User: What chemical problem does this site pose? The target is a surface-adhesin protein E-like domain-containing protein from an unclassified Polaromonas, and the binder is a 90-residue minibinder.

Target: MGRQAVTGQALAMSPIRAAWISCTLALAAAPGLAASSWLALVGDPANPAADYIEFDPASLAQENGLPVLSIRVSRVLARTTKEGIVFRSFESTVAVDCRQASARFVRASFYAEPGFKGQPFRTVTFGPADVRPMAFREIQGAPTQRVVRAACRHSAVKSLE

Starting binder: GLTRAQYLRFVRLFYKGQKEIRAELAAKGLTVPGYPLADIFDDLLEEMQKLMKKKGLSEEEAGKKVMKKLRKKMEKIAKKEAKKAAKKAA

Expert: The binder must cover nonpolar side chains and exposed backbone while also accommodating an arginine-rich helix. All structures and outcomes here are computed by a model rather than measured. Each design is compared with the running best, initially the starting binder.

User: In the binder's first helix, Tyr7 hydrogen-bonds to the backbone of target Pro57 and packs against Pro57 and Val157. Is p.Tyr7Lys favourable for binding?

Expert: Strongly unfavourable, in the prediction. No reliable binding pose emerges, probably because flexible, charged lysine cannot replace the ring's packing.

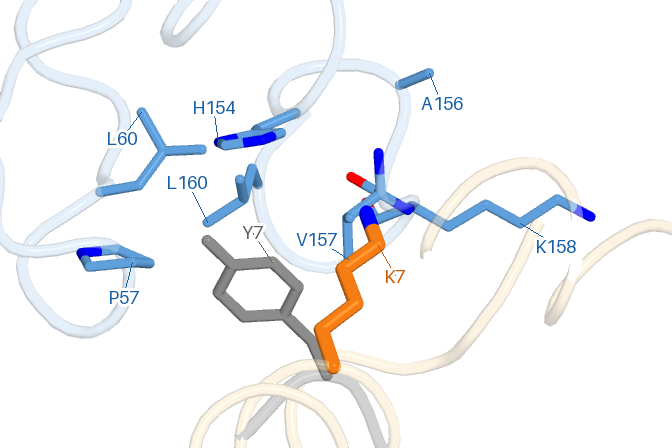
p.Tyr7Lys overlaid on the earlier pose near Pro57 and Val157, with the old side chain gray, the new one orange and target residues blue. Here and below, any dashes link polar atoms that lie close in one sampled model; the text counts only contacts that most of the models share.

User: On the same helix, Phe14 rests against target Leu39. Does p.Phe14Ser reduce affinity?

Expert: Yes, predicted affinity drops sharply, and the model cannot place the binder confidently. Small, polar serine presumably leaves the leucine uncovered.

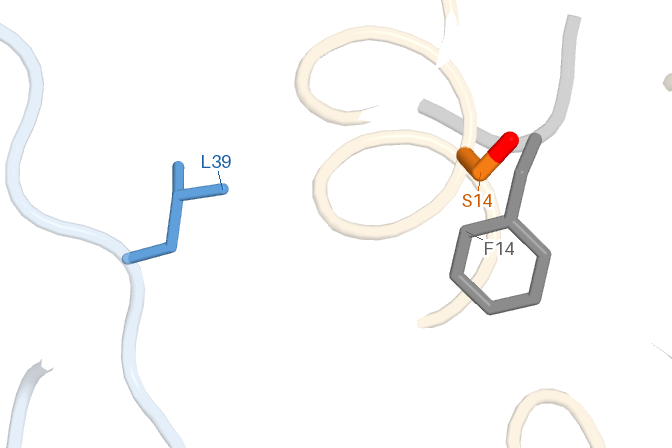
p.Phe14Ser beside target Leu39.

User: Binder Tyr15 lies against target Ser36, Ser37 and Trp38, hydrogen-bonding to the Ser36 backbone. Would p.Tyr15Gly make a stronger or weaker candidate?

Expert: Neither; it is predicted to be equivalent. Glycine only grazes Ser37, while binder Tyr35 picks up target Leu41. The lost contacts seem dispensable.

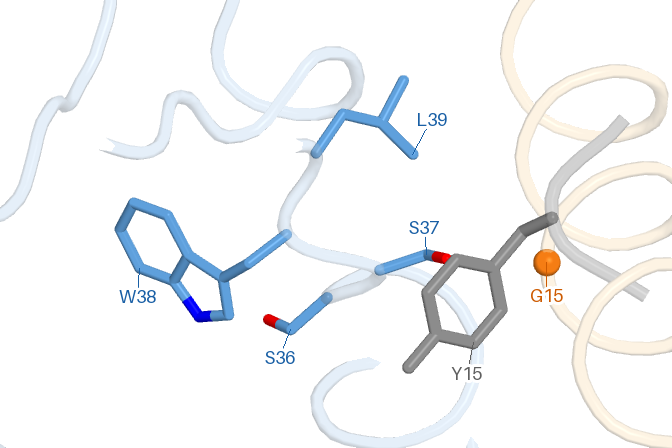
p.Tyr15Gly near target Ser36, Ser37 and Trp38.

User: Leu8, in the first helix, touches target Ala58. Does p.Leu8Phe send binding up, down or leave it flat?

Expert: Down, as modelled. Phenylalanine still touches Ala58, so the contacts do not explain it; the ring may be too bulky.

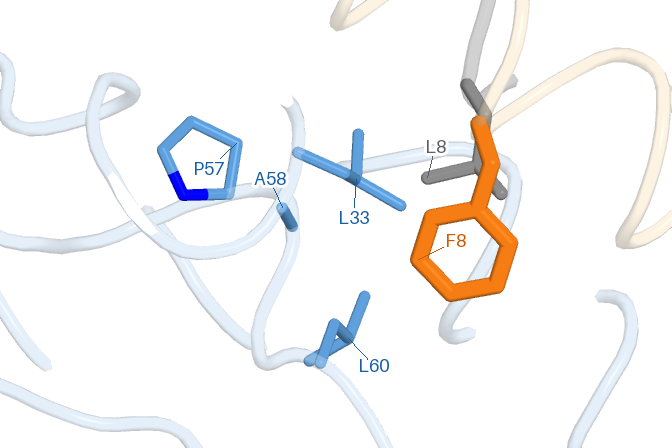
p.Leu8Phe near target Pro57, Ala58 and Leu60.

User: In the binder's second helix, Leu37 brushes target Ala40. True or false: p.Leu37Trp would favour binding.

Expert: False; predicted binding is unaffected. Tryptophan only skims Leu39 and Ala40, suggesting a peripheral position, although binder Gly34 and Tyr35 gain contacts with target Asp44.

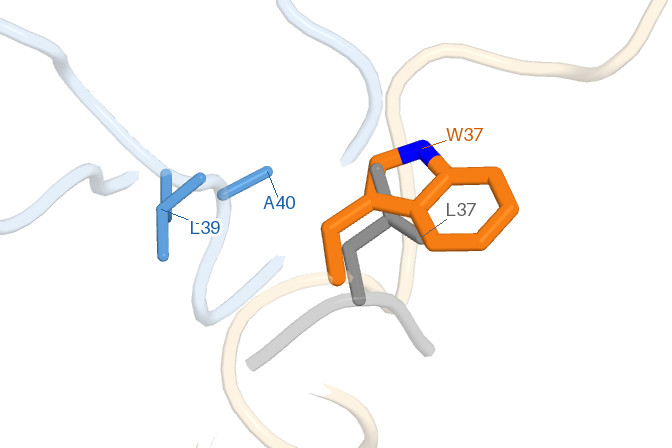
p.Leu37Trp beside target Leu39 and Ala40.

User: Binder Phe14 covers target Leu39, while Tyr35 packs against target Val42 and shares a backbone hydrogen bond with Gly43. What happens with p.Phe14Val + p.Tyr35Asn?

Expert: Computed affinity falls steeply, with no dependable pose. The earlier serine result casts suspicion on shrinking Phe14, but neither swap is isolated.

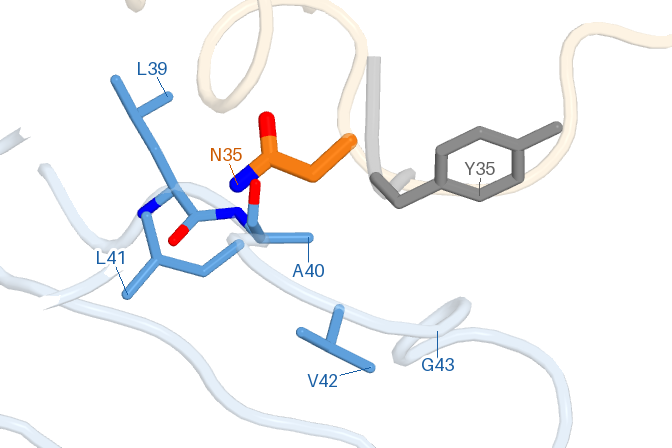
p.Tyr35Asn overlaid on the earlier pose near target Val42 and Gly43.

User: Asp42, in the second helix, forms a salt bridge with target Arg149 and touches Arg153. Is p.Asp42Leu favourable?

Expert: Favourable, by prediction, and it becomes the running best. Leucine packs against Arg149, Ala150 and Arg153. Arginine has a nonpolar stem beneath its charged tip, and covering those stems and the alanine probably outweighs the salt bridge.

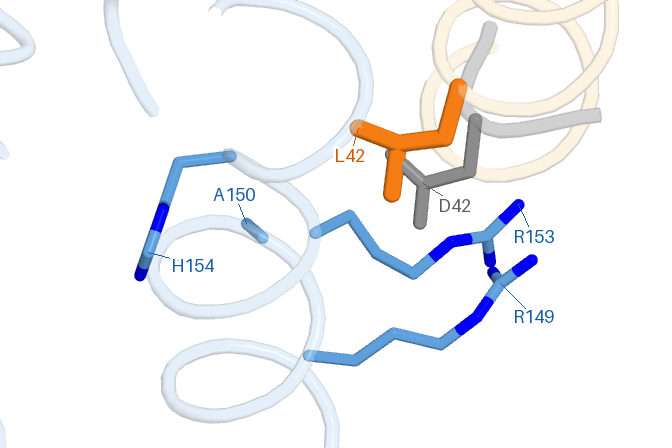
p.Asp42Leu among target Arg149, Ala150 and Arg153.

User: Back at binder Leu8, which touches target Ala58, does p.Leu8Ile reduce affinity?

Expert: No, modelled affinity seems steady. Isoleucine keeps that contact, consistent with this spot suiting a leucine-sized side chain.

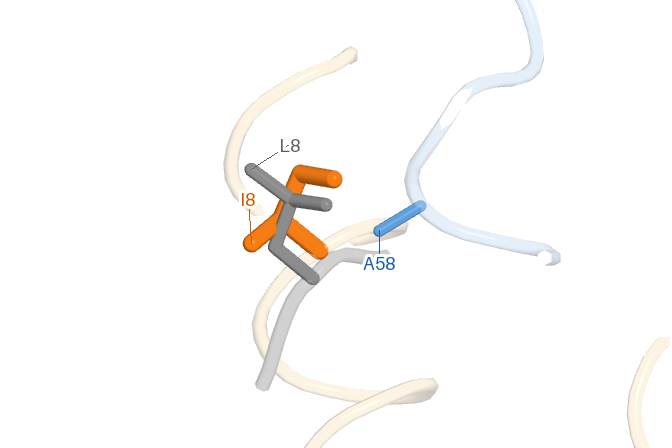
p.Leu8Ile beside target Ala58.

User: Binder Tyr7 engages target Pro57 and Val157. Is p.Tyr7Asn a stronger or weaker candidate?

Expert: Much weaker, the prediction suggests. Asparagine holds no lasting contact, and binder Leu42 and Gln49 lose target Arg149 and Ala156, respectively. It probably lacks tyrosine's reach and packing surface.

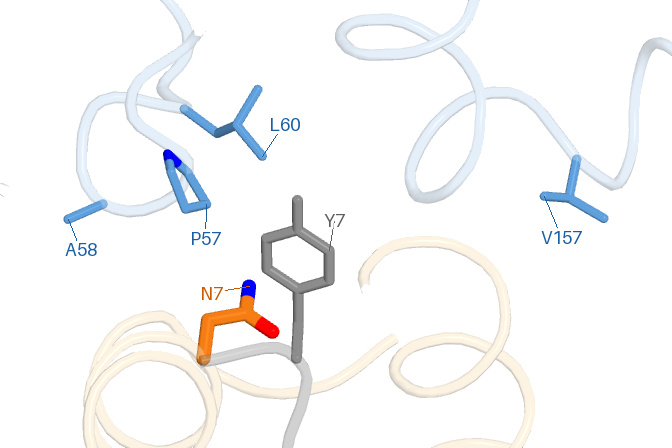
p.Tyr7Asn near target Pro57, Leu60 and Val157.

User: In the running best, binder Tyr15 packs only against target Ser37. Up, down or flat for p.Tyr15Phe?

Expert: Up, as computed, so this swap is kept alongside Leu42. Phenylalanine reaches Ser37, Trp38, Leu39 and Pro57, though binder Tyr7 loses target Val157 and Gln49 loses Ala156. Without its hydroxyl, the ring may settle more easily against this largely nonpolar patch.

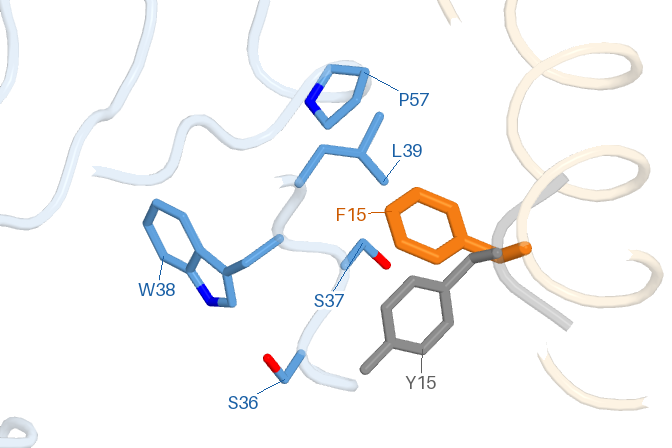
p.Tyr15Phe with target Ser37, Trp38, Leu39 and Pro57.

User: Binder Tyr35 now only grazes target Ala40, Gly43 and Asp44. True or false: p.Tyr35Glu would favour binding.

Expert: False; binding is expected to stay level. Glutamate touches Val42 and Arg146 and forms a salt bridge with the latter, while binder Ala38 loses target Phe55. The changes may offset each other.

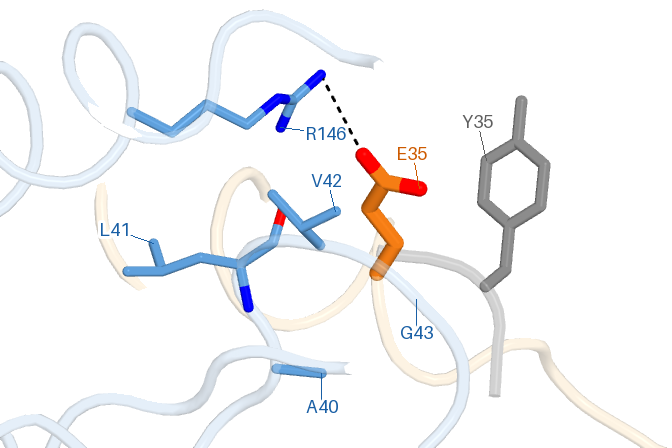
p.Tyr35Glu near target Val42 and Arg146.

User: Binder Tyr7 packs against and hydrogen-bonds to target Pro57, and Phe14 covers Leu39. What happens with p.Tyr7Arg + p.Phe14Tyr?

Expert: Predicted affinity falls. Tyr14 still covers Leu39, but Arg7 leaves Pro57 and bonds to the target's Leu60 backbone, which binder Arg4 releases. Contacts also shift along the second helix. Losing Tyr7 is the likelier cause, though the swaps are not separated.

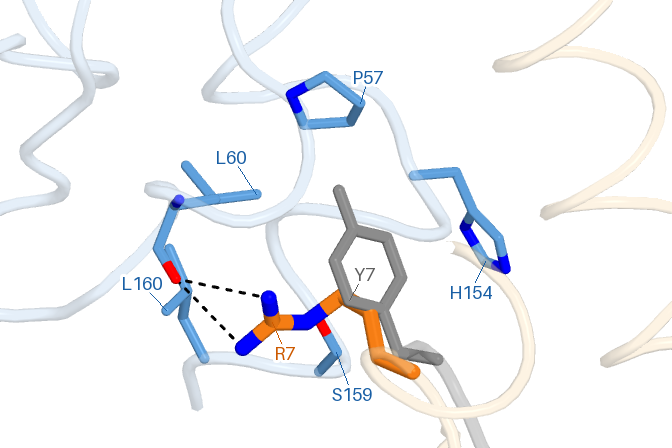
p.Tyr7Arg near target Pro57 and Leu60.

User: Binder Phe15 spans target Ser37, Trp38, Leu39 and Pro57. Is p.Phe15Val favourable or unfavourable?

Expert: Neither; it looks neutral in the model. Valine retains only Ser37, so the ring's extra contacts cannot by themselves explain its earlier gain over tyrosine.

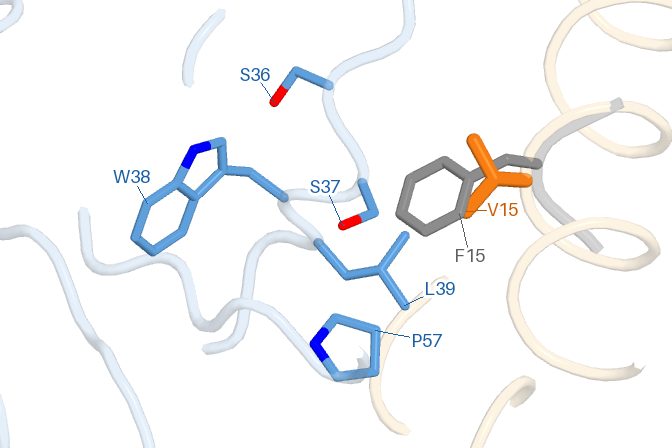
p.Phe15Val near target Ser37, Trp38, Leu39 and Pro57.

User: Leu2, in the binder's opening loop, hydrogen-bonds through its backbone to target Ser159. Asp39, in the second helix, pairs with target Arg146 and Arg149. Does p.Leu2Phe + p.Asp39Glu reduce affinity?

Expert: No, computed affinity seems steady. Phe2 brushes Ala156 and Ser159, and Glu39 pairs only with Arg149, which binder Leu42 and Asp43 no longer contact. The charge network apparently tolerates some rearrangement.

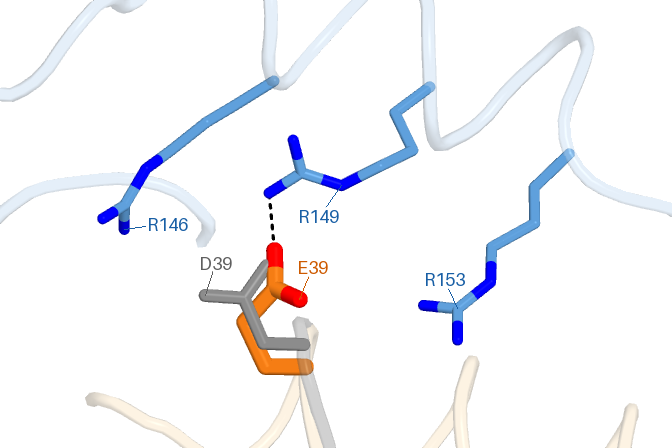
p.Asp39Glu near target Arg146, Arg149 and Arg153.

User: Early in the second helix, Gly34 makes a backbone hydrogen bond to target Asp44. Is p.Gly34Pro stronger or weaker?

Expert: Neither, by prediction. Proline, which has no backbone NH, packs against target Pro45 instead, perhaps an even trade. Binder Phe15 loses target Trp38, and Ala38 loses Phe55.

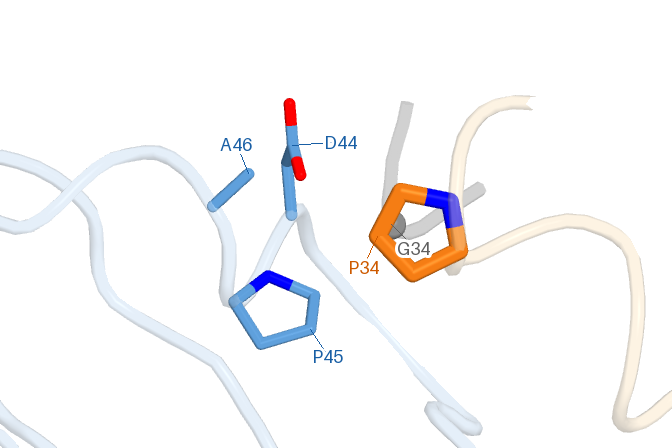
p.Gly34Pro beside target Asp44 and Pro45.

User: Arg12, in the first helix, has no persistent target contact. Up, down or flat for p.Arg12Pro?

Expert: Flat, as modelled. Proline makes no lasting contact either, which may explain this, though it usually destabilises a helix.

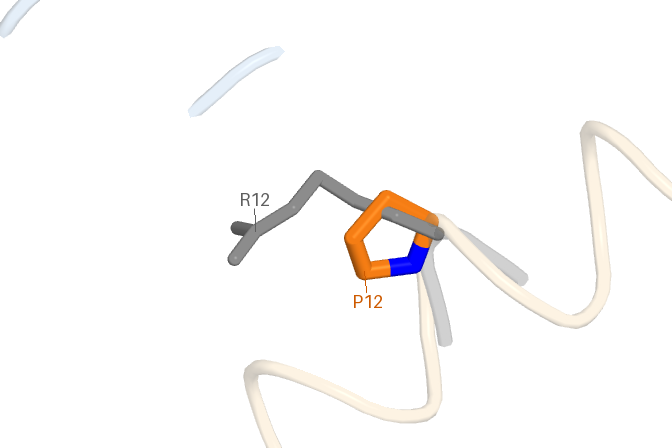
p.Arg12Pro, with no target residue close enough to draw.

User: Binder Gly34 bonds to target Asp44, and Tyr35 skims Ala40, Gly43 and Asp44. True or false: p.Gly34Ala + p.Tyr35Glu would favour binding.

Expert: True, in the prediction, and both swaps are kept. Ala34 packs against target Pro45 and Glu35 against Gly43, without the Arg146 salt bridge. Binder Leu2 and Gln49 gain target Ala156, and Leu42 gains packing against Arg153, while Ala38 loses Phe55. Alanine may steady the helix, but Glu35 alone is neutral and Ala34 is never tried alone, so the gain may need both.

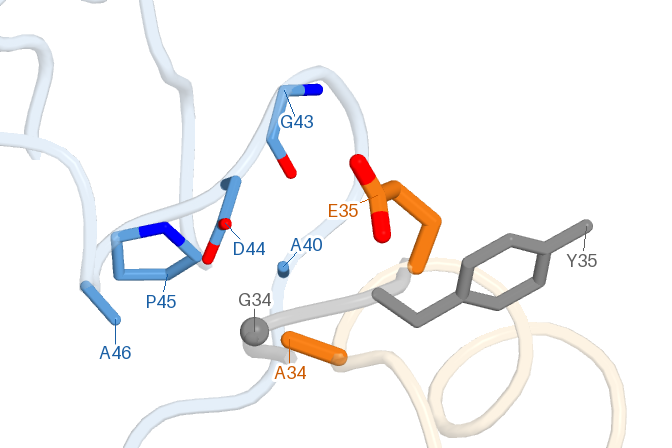
p.Gly34Ala + p.Tyr35Glu near target Gly43, Asp44 and Pro45.

User: Which design is best overall?

Expert: The one carrying p.Tyr15Phe + p.Gly34Ala + p.Tyr35Glu + p.Asp42Leu. It is predicted to bind far better than the starting binder, with a confidently modelled interface.

Final binder: GLTRAQYLRFVRLFFKGQKEIRAELAAKGLTVPAEPLADIFLDLLEEMQKLMKKKGLSEEEAGKKVMKKLRKKMEKIAKKEAKKAAKKAA

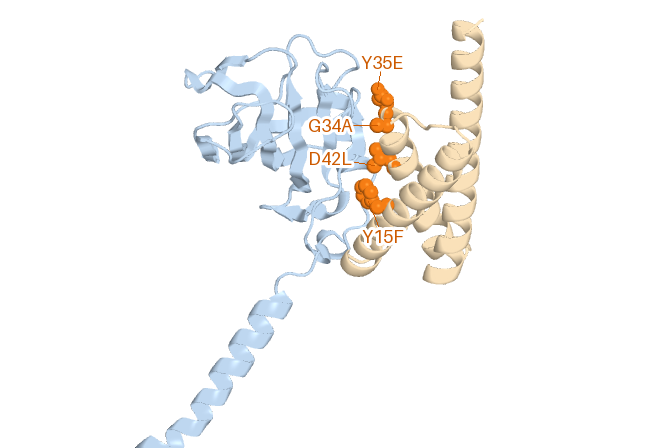
The final complex, with the target pale blue, the binder pale orange and the changed side chains as orange spheres.

User: What does this target want from a binder?

Expert: The predictions favour aromatic anchors in the binder's first helix: Tyr7 against target Pro57, bonded to its backbone, and Phe14 over target Leu39. Binder position 8 suits leucine or isoleucine, and position 15 prefers phenylalanine to tyrosine, with valine comparable.

In the second helix, they favour nonpolar Leu42 against the target's arginine stems and Ala150, with Ala34 and Glu35 together beside the target's Gly43 to Pro45 loop. Binder Asp39, Asp43 and Glu46 supply salt bridges to the arginines, and Phe41 covers target Leu39, Phe55 and Pro57, though none of these is tested alone.

The predictions argue against trading Tyr7 for lysine or asparagine, putting a small side chain at binder position 14, or placing a bulky ring at position 8.